Q: What surface of the target does this nanobody cover?

A: A patch of helices, strands and loops on an O-methyltransferase from Oscillatoriales. All structures and binding outcomes here are computed rather than measured.

Q: The target sequence is: MDYLKFIEMLPQQYENWGTDSVKPCSDKFQEVLDRVQGTTTANLMQLINLAVSCLEPGEIYCEIGTYQGSSLIGALLDQGDRHAYGVDNFSEWDESSESYETLIENLTQFKVLDRVEFYNEDFERFLLDLRDRQPTPKVGVYFYDCAYDYRSQLIGLLFMKNFLADRALVIVNNGHWKTVQQAQKDFIAAHPECQAIAELSTVVGEATFGNGIQVLSWTSSSNNRYSAASEQNRDRQPVG

The starting nanobody, numbered sequentially along its chain, is: EVQLVESGGGLVQAGGSLRLSCVASGIINGEPQQAWYRQPPGNERDWVATIHEGDTVDADSVKGRFTVSRDNAKNTLYLQMNSLEPEDTATYYCWDASEFIWGQGTLVTVSS

This is the structural model for those sequences.
């Protein structure tokens, strides 16, 4: 996906960008909020929708933490034949079968169901099982919206990296939490492929981007492989 | 690669029944997520029913009349259609999530 285009176009999607009154130019995300239960915001849906519009052919959107589908629907509105994986086991909500039926009904209501492959399973198991998928997916946009403890956050990044497209965008919810921030910091420090490119915060007392949104870029290690090898060789080279 | 082939469509009188079949060829990853859609003449394609891991969800317009099911041994998806009405006239398509694949469709015509 083209994350440079995404960054350039992002402010143009909003009224009052950079203020407490920020909202999408489009009203379509409000319709999703009115009809679908969830904790997402119109601002987040617009951000993800723009990211999906920047996918290259054959790349998919992958969302961990789908619940009843509001962010997944927001991602796919007006996106033509863009395809998505959605992942949830509904353990946080304790209503698994009723929530699955509601998810299907919501996706149908917004006419996006035929573009979604849903995985009703734990996200760690989903990420492990993805290795055996044929063909192996190319994830251009990855949205993590699940457990925000350090370990879960780091697993969400470490296990997904092998399925990211050559250029990809990683969007992490709950960036307000120190555990989330630390997991990202540690991941970025270990991976020259990954850079933090935006942080979208909620102003105190306002819910403009919920619990904070972290946006990371990913660029394939093929361009960085000889640099890492050269650095390793310098560390090993004898004095001389 | 997965291919989907529907069969069982035809002409039926109102109040009648039909059973549609969709045979999938090729490798399906894990438990299939599959669905039936229909496209009435001159209209958009509408969702009918979904099956995934034995769980089914039906559109309100067909609840109690249509039943989606699957025979895993035959790799075949079924739609049992009972109490057919003229409004059920459409081309019926099967769909599979694994590669977002559609069948070519089978025509159902319900005469009054």
């Amino acid at each position: 996906m083209d994350y440079l285009k995404f960054i350039e176009m992002l402010p143009q999607q909003y009224e009052n960008w950079g203020t407490d009154s920020v909202k999408p130019c489009s009203d379509k995300f409000q319709e999703v909020l009115d009809r679908v239960q969830g904790t997402t915001t119109a601002n987040l849906m617009q951000l993800i929708n723009l990211a999906v519009s920047c996918l290259e052919p054959g790349e998919i959107y992958c969302e961990i933490g789908t619940y009843q589908g509001s962010s997944l629907i927001g991602a796919l509105l007006d996106q033509g034949d863009r395809h998505a994986y959605g992942v949830d086991n509904f353990s946080e909500w304790d209503e698994s079968s009723e929530s699955y039926e509601t998810l299907i009904e919501n996706l149908t209501q917004f006419k996006v169901l035929d573009r979604v492959e849903f995985y009703n399973e734990d996200f760690e198991r989903f990420l492990l099982d993805l290795r055996d998928r044929q063909p192996t997916p190319k994830v251009g946009v990855y949205f993590y919206d699940c457990a925000y403890d350090y370990r879960s956050q780091l697993i969400g990044l470490l296990f997904m990296k092998n399925f990211l497209a050559d250029r990809a965008l990683v969007i992490v919810n709950n960036g307000h939490w120190k555990t989330v921030q630390q997991a990202q910091k540690d991941f970025i420090a270990a991976h020259p492929e990954c850079q933090a490119i935006a942080e979208l915060s909620t102003v105190v007392g306002e819910a403009t981007f919920g619990n904070g949104i972290q946006v990371l870029s990913w660029t394939s290690s093929s361009n960085n492989r000889y640099s890492a090898a050269s650095e390793q060789n310098r560390d090993r080279q004898p004095v001389g | 690669e997965v291919q989907l082939v529907e069969s069982g469509g035809g002409l039926v009188q109102a109040g009648g029944s039909l059973r549609l079949s969709c045979v999938a060829s090729g490798i399906i990853n894990g438990e299939p997520q599959q669905a039936w859609y229909r496209q009435p003449p001159g209209n958009e394609r509408d969702w009918v029913a979904t099956i995934h891991e034995g769980d089914t969800v039906d559109a309100d317009s067909v609840k109690g009349r249509f039943t989606v099911s699957r025979d895993n041994a035959k790799n075949t998806l079924y739609l049992q259609m009972n109490s057919l009405e003229p409004e059920d006239t459409a081309t019926y398509y099967c769909w599979d999530a694994s590669e977002f694949i559609w069948g070519q469709g089978t025509l159902v015509t319900v005469s009054s």

What's the predicted binding verdict on Asn29→Ser/Gln33→Arg?

A: Unfavorable: much weaker binding. In the starting design, our template, these CDR1 residues hydrogen-bond to the target's backbone: Asn29 at Gln134, and Gln33 at Val116 and Phe118. The mutant has no reliable placement, and neither mutation can be blamed alone.

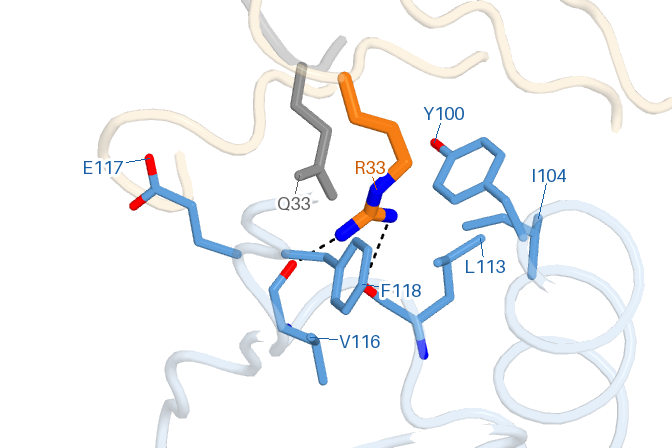
Gln33→Arg, with the old side chain gray, the new one orange, and target residues, including Val116 and Phe118, blue. Dashes in these pictures mark polar contacts in a single prediction; only those that persist from model to model count as bonds in the text.

Q: Is the modelled effect of Phe100→Arg on affinity positive, negative, or null?

A: Strongly negative. Phe100, in CDR3, rests against the target's His83, Arg115, Val116 and Glu117. With arginine, no convincing complex forms, suggesting that this template depends on that aromatic packing.

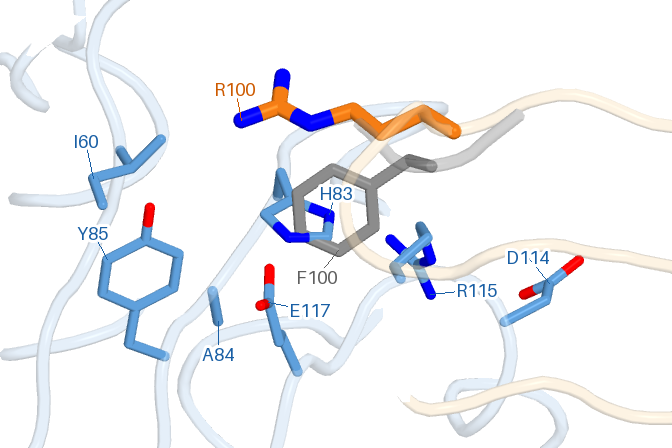
Phe100→Arg beside target His83, Arg115 and Glu117.

Q: Asn29→Tyr/Phe100→Ser: keep or toss?

A: Toss; predicted binding worsens sharply. Serine is probably too small to replace the phenyl ring, and tyrosine may not fit where Asn29 meets target Arg133. Without a trustworthy pose, both remain guesses.

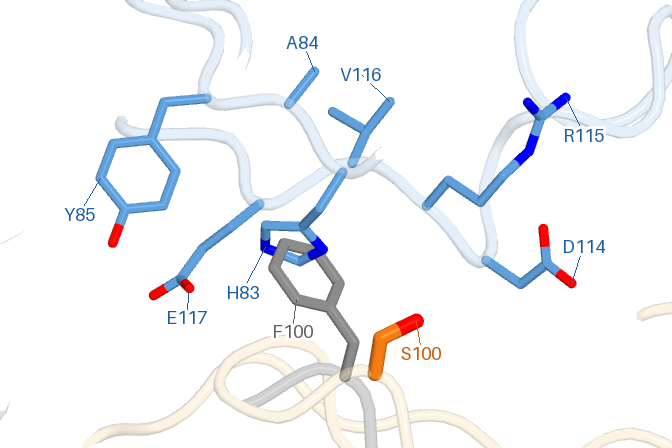
Phe100→Ser near target His83, Arg115, Val116 and Glu117.

Q: Does His52→Gln/Ser98→Tyr reduce the expected affinity?

A: No, it raises it. In CDR2, His52 only grazes target Tyr100 and Phe118, whereas Gln52 packs against Tyr100 and hydrogen-bonds to both it and the Phe118 backbone. In CDR3, Ser98's backbone bond to target Arg133 gives way to Tyr98 lying against that arginine and bonding to the Gln134 backbone. A flexible amide and a long, hydroxyl-tipped ring seem suited to these partners, though their contributions can't be separated. This mutant becomes the template.

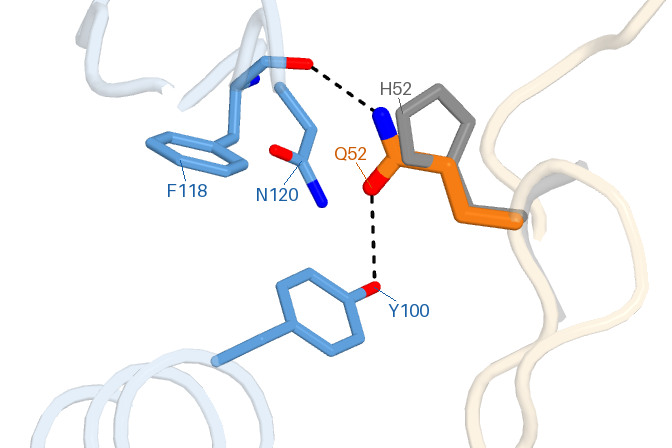
His52→Gln with target Tyr100, Phe118 and Asn120.

Q: What's the verdict on Gln33→Glu/Asp55→Ser/Ala97→Gly/Tyr98→Trp?

A: Unfavorable: far weaker predicted binding, with no dependable pose. The mutations span all three CDRs. Glutamate lacks the amide donor Gln33 offers the target's strand, and tryptophan lacks Tyr98's hydroxyl, but any of the four could be responsible.

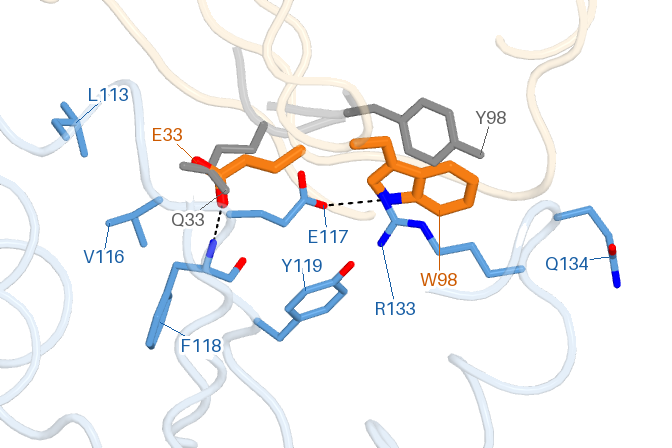
Tyr98→Trp and Gln33→Glu with target Val116, Phe118, Arg133 and Gln134.

Q: Is the effect of Gln33→Arg/Glu99→Tyr positive, negative, or null?

A: Negative, with a large computed loss and no settled placement. Glu99, in CDR3, merely brushes target Gln134 and Pro135, so suspicion falls on replacing Gln33's backbone-binding amide with a bulky cation. That mutation isn't isolated, however.

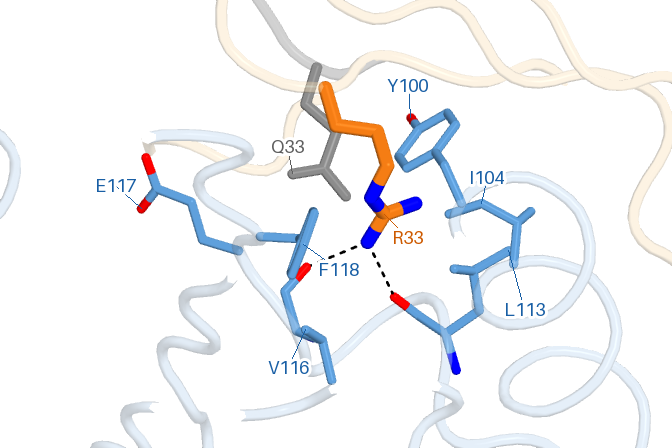
Gln33→Arg among target Ile104, Leu113, Val116 and Phe118.

Q: Gln33→Leu alone: keep or toss?

A: Toss; modelled binding becomes much worse, and the pose is uncertain. Leucine's side chain cannot hydrogen-bond to target Val116 and Phe118, and this template appears to need those bonds.

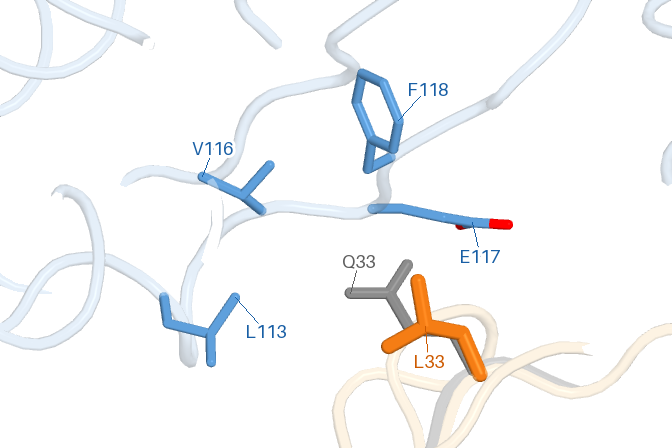
Gln33→Leu laid onto the template's pose, beside target Leu113, Val116 and Phe118.

Q: Does Phe100→Arg reduce affinity on the current template?

A: No, it leaves predicted affinity about as is. Arginine packs against target His83 and hydrogen-bonds to it, replacing the ring's broader contact. The same mutation does badly in the starting design, so Gln52 and Tyr98 together plausibly give enough support to tolerate it. The template retains Phe100.

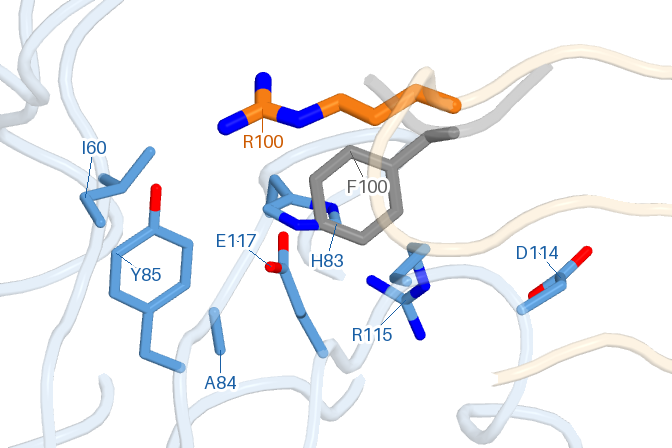
Phe100→Arg with target His83, Ala84, Arg115 and Glu117.

Q: What's the binding verdict on Gln33→Asn/Trp95→Phe/Ala97→Val/Tyr98→Pro?

A: Unfavorable: binding is predicted to be much weaker, and no credible arrangement emerges. Asparagine shortens the reach of binder position 33. In CDR3, phenylalanine cannot reproduce Trp95's hydrogen bond to the target's Asp114 backbone, valine adds bulk beside target Glu117, and proline removes the aromatic ring. Their individual costs are unknown.

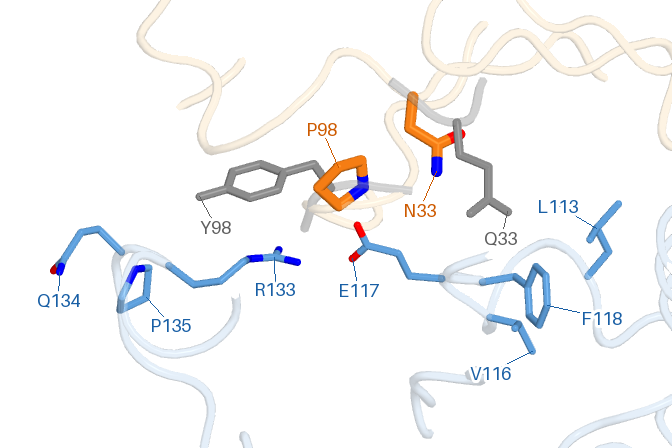
Tyr98→Pro and Gln33→Asn with target Val116, Phe118, Arg133 and Gln134.

Q: Is Ala97→Ser positive, negative, or null for computed affinity?

A: Negative. Either residue sits against target Glu117, but elsewhere the binder's Gln33 loses both backbone hydrogen bonds. A new contact between binder Glu99 and target Pro135 apparently doesn't compensate. The added hydroxyl may subtly shift how the loops sit, and the template stays unchanged.

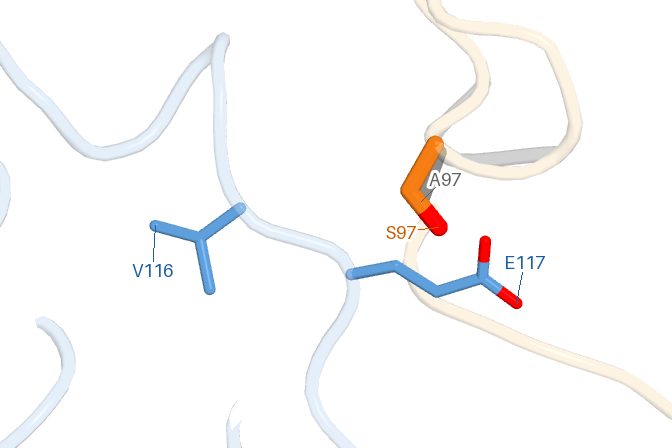
Ala97→Ser beside target Val116 and Glu117.

Q: Thr50→Val/Gln52→Val/Tyr98→Gln/Glu99→Gln: keep or toss?

A: Toss; expected binding drops steeply, leaving no clear docking position. Binder Thr50 and Glu99 hardly reach the target, so the likelier causes are losing Gln52's hydrogen-bonding amide and Tyr98's ring against target Arg133.

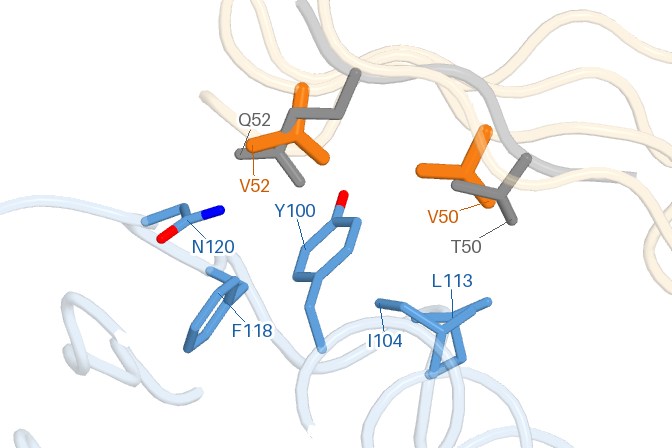
Gln52→Val and Thr50→Val near target Tyr100, Ile104 and Phe118.

Q: Does Asp55→Lys reduce the binder's affinity?

A: No, it raises the predicted affinity, and Lys55 joins the template. This CDR2 position leans on target Tyr100 before and after, so the contacts don't explain the gain. Lysine's longer hydrocarbon stretch or positive charge might suit the aromatic ring better.

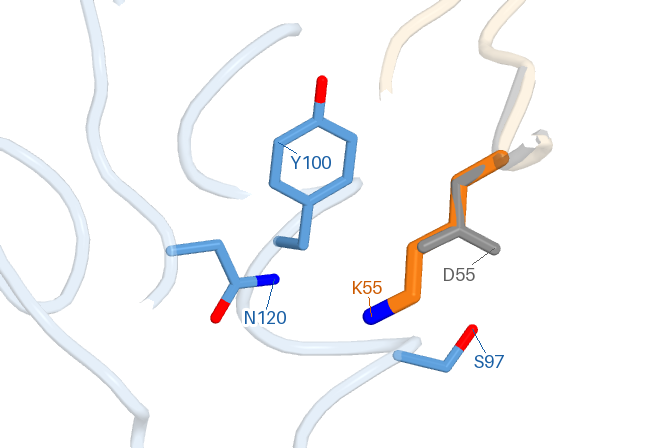
Asp55→Lys with target Ser97, Tyr100 and Asn120.

Q: What's the verdict on Glu31→Arg/Pro32→Ser/Gln33→Leu/Ala97→Ser?

A: Favorable: stronger modelled binding, making this the template. In CDR1, Glu31 has no lasting contact, while Arg31 forms salt bridges with target Glu121 and Asp129, despite the like charge of target Arg125 nearby. Position 32 has no steady partner either way. Leu33 trades backbone hydrogen bonds for hydrophobic packing against target Ile104 and Leu113. Binder Trp47 loses those two partners, binder Thr50 gains Ile104, and Ser97 stays against target Glu117.

Leu33 and Ser97 each hurt alone on an earlier template. Perhaps the new salt bridges make Gln33's bonds dispensable, but no mutant isolates that effect.

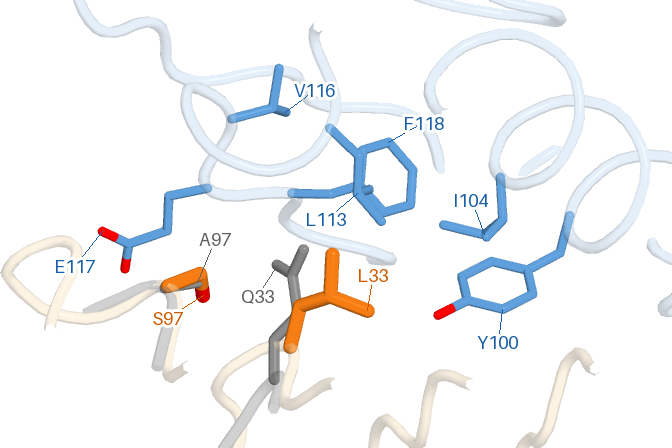
Gln33→Leu and Ala97→Ser with target Ile104, Leu113 and Glu117.

Q: Is the effect of Leu33→Ile positive, negative, or null?

A: Essentially null, by prediction. Isoleucine, branched closer to the backbone, only skims target Ile104, Leu113, Val116 and Phe118, and binder Glu44 loses its salt bridge to target Lys111. The contacts don't explain why this costs so little. Leu33 stays.

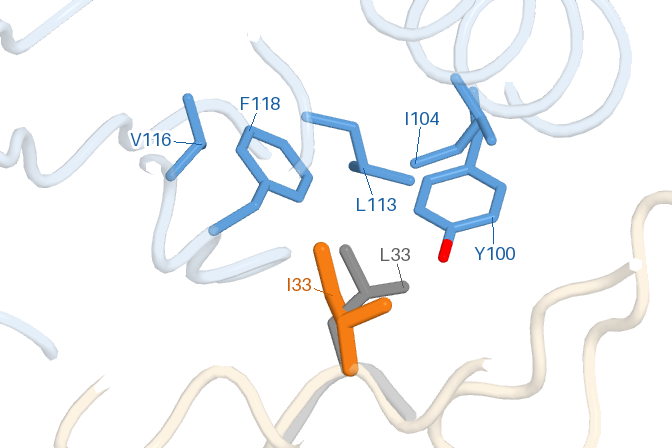
Leu33→Ile among target Ile104, Leu113, Val116 and Phe118.

Q: Which design comes out best overall?

A: The one carrying Glu31→Arg/Pro32→Ser/Gln33→Leu/His52→Gln/Asp55→Lys/Ala97→Ser/Ser98→Tyr. Its interface is confidently modelled, and its predicted binding is far better than the starting design's.

Its sequence is: EVQLVESGGGLVQAGGSLRLSCVASGIINGRSLQAWYRQPPGNERDWVATIQEGKTVDADSVKGRFTVSRDNAKNTLYLQMNSLEPEDTATYYCWDSYEFIWGQGTLVTVSS

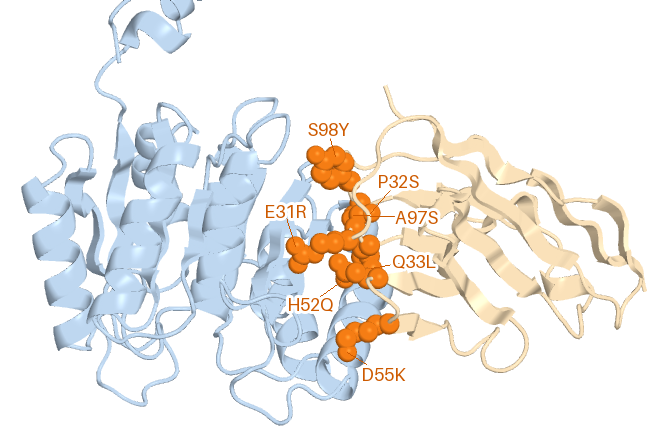
The whole final complex, with the target pale blue, the binder pale orange, and side chains that differ from the start as orange spheres.

Q: What does this target want from a binder?

A: Around target Tyr100, the predictions favor an amide at binder position 52 that also reaches the Phe118 backbone, with Lys55 and Val57 packing alongside. They favor aromatics along the strand and its neighboring loops: binder Trp95 and Trp102 against target Asp114, Phe100 across His83 and Arg115 through Glu117, and Tyr98 against Arg133.

In CDR1, they favor a cation at 31 facing target Glu121 and Asp129, combined with leucine or isoleucine at 33 near target Ile104 and Leu113. Without the accompanying mutations, they favor retaining Gln33 and Ala97. They argue against replacing either of those alone, removing Phe100's ring without support elsewhere, or giving up Gln52 and Tyr98 together.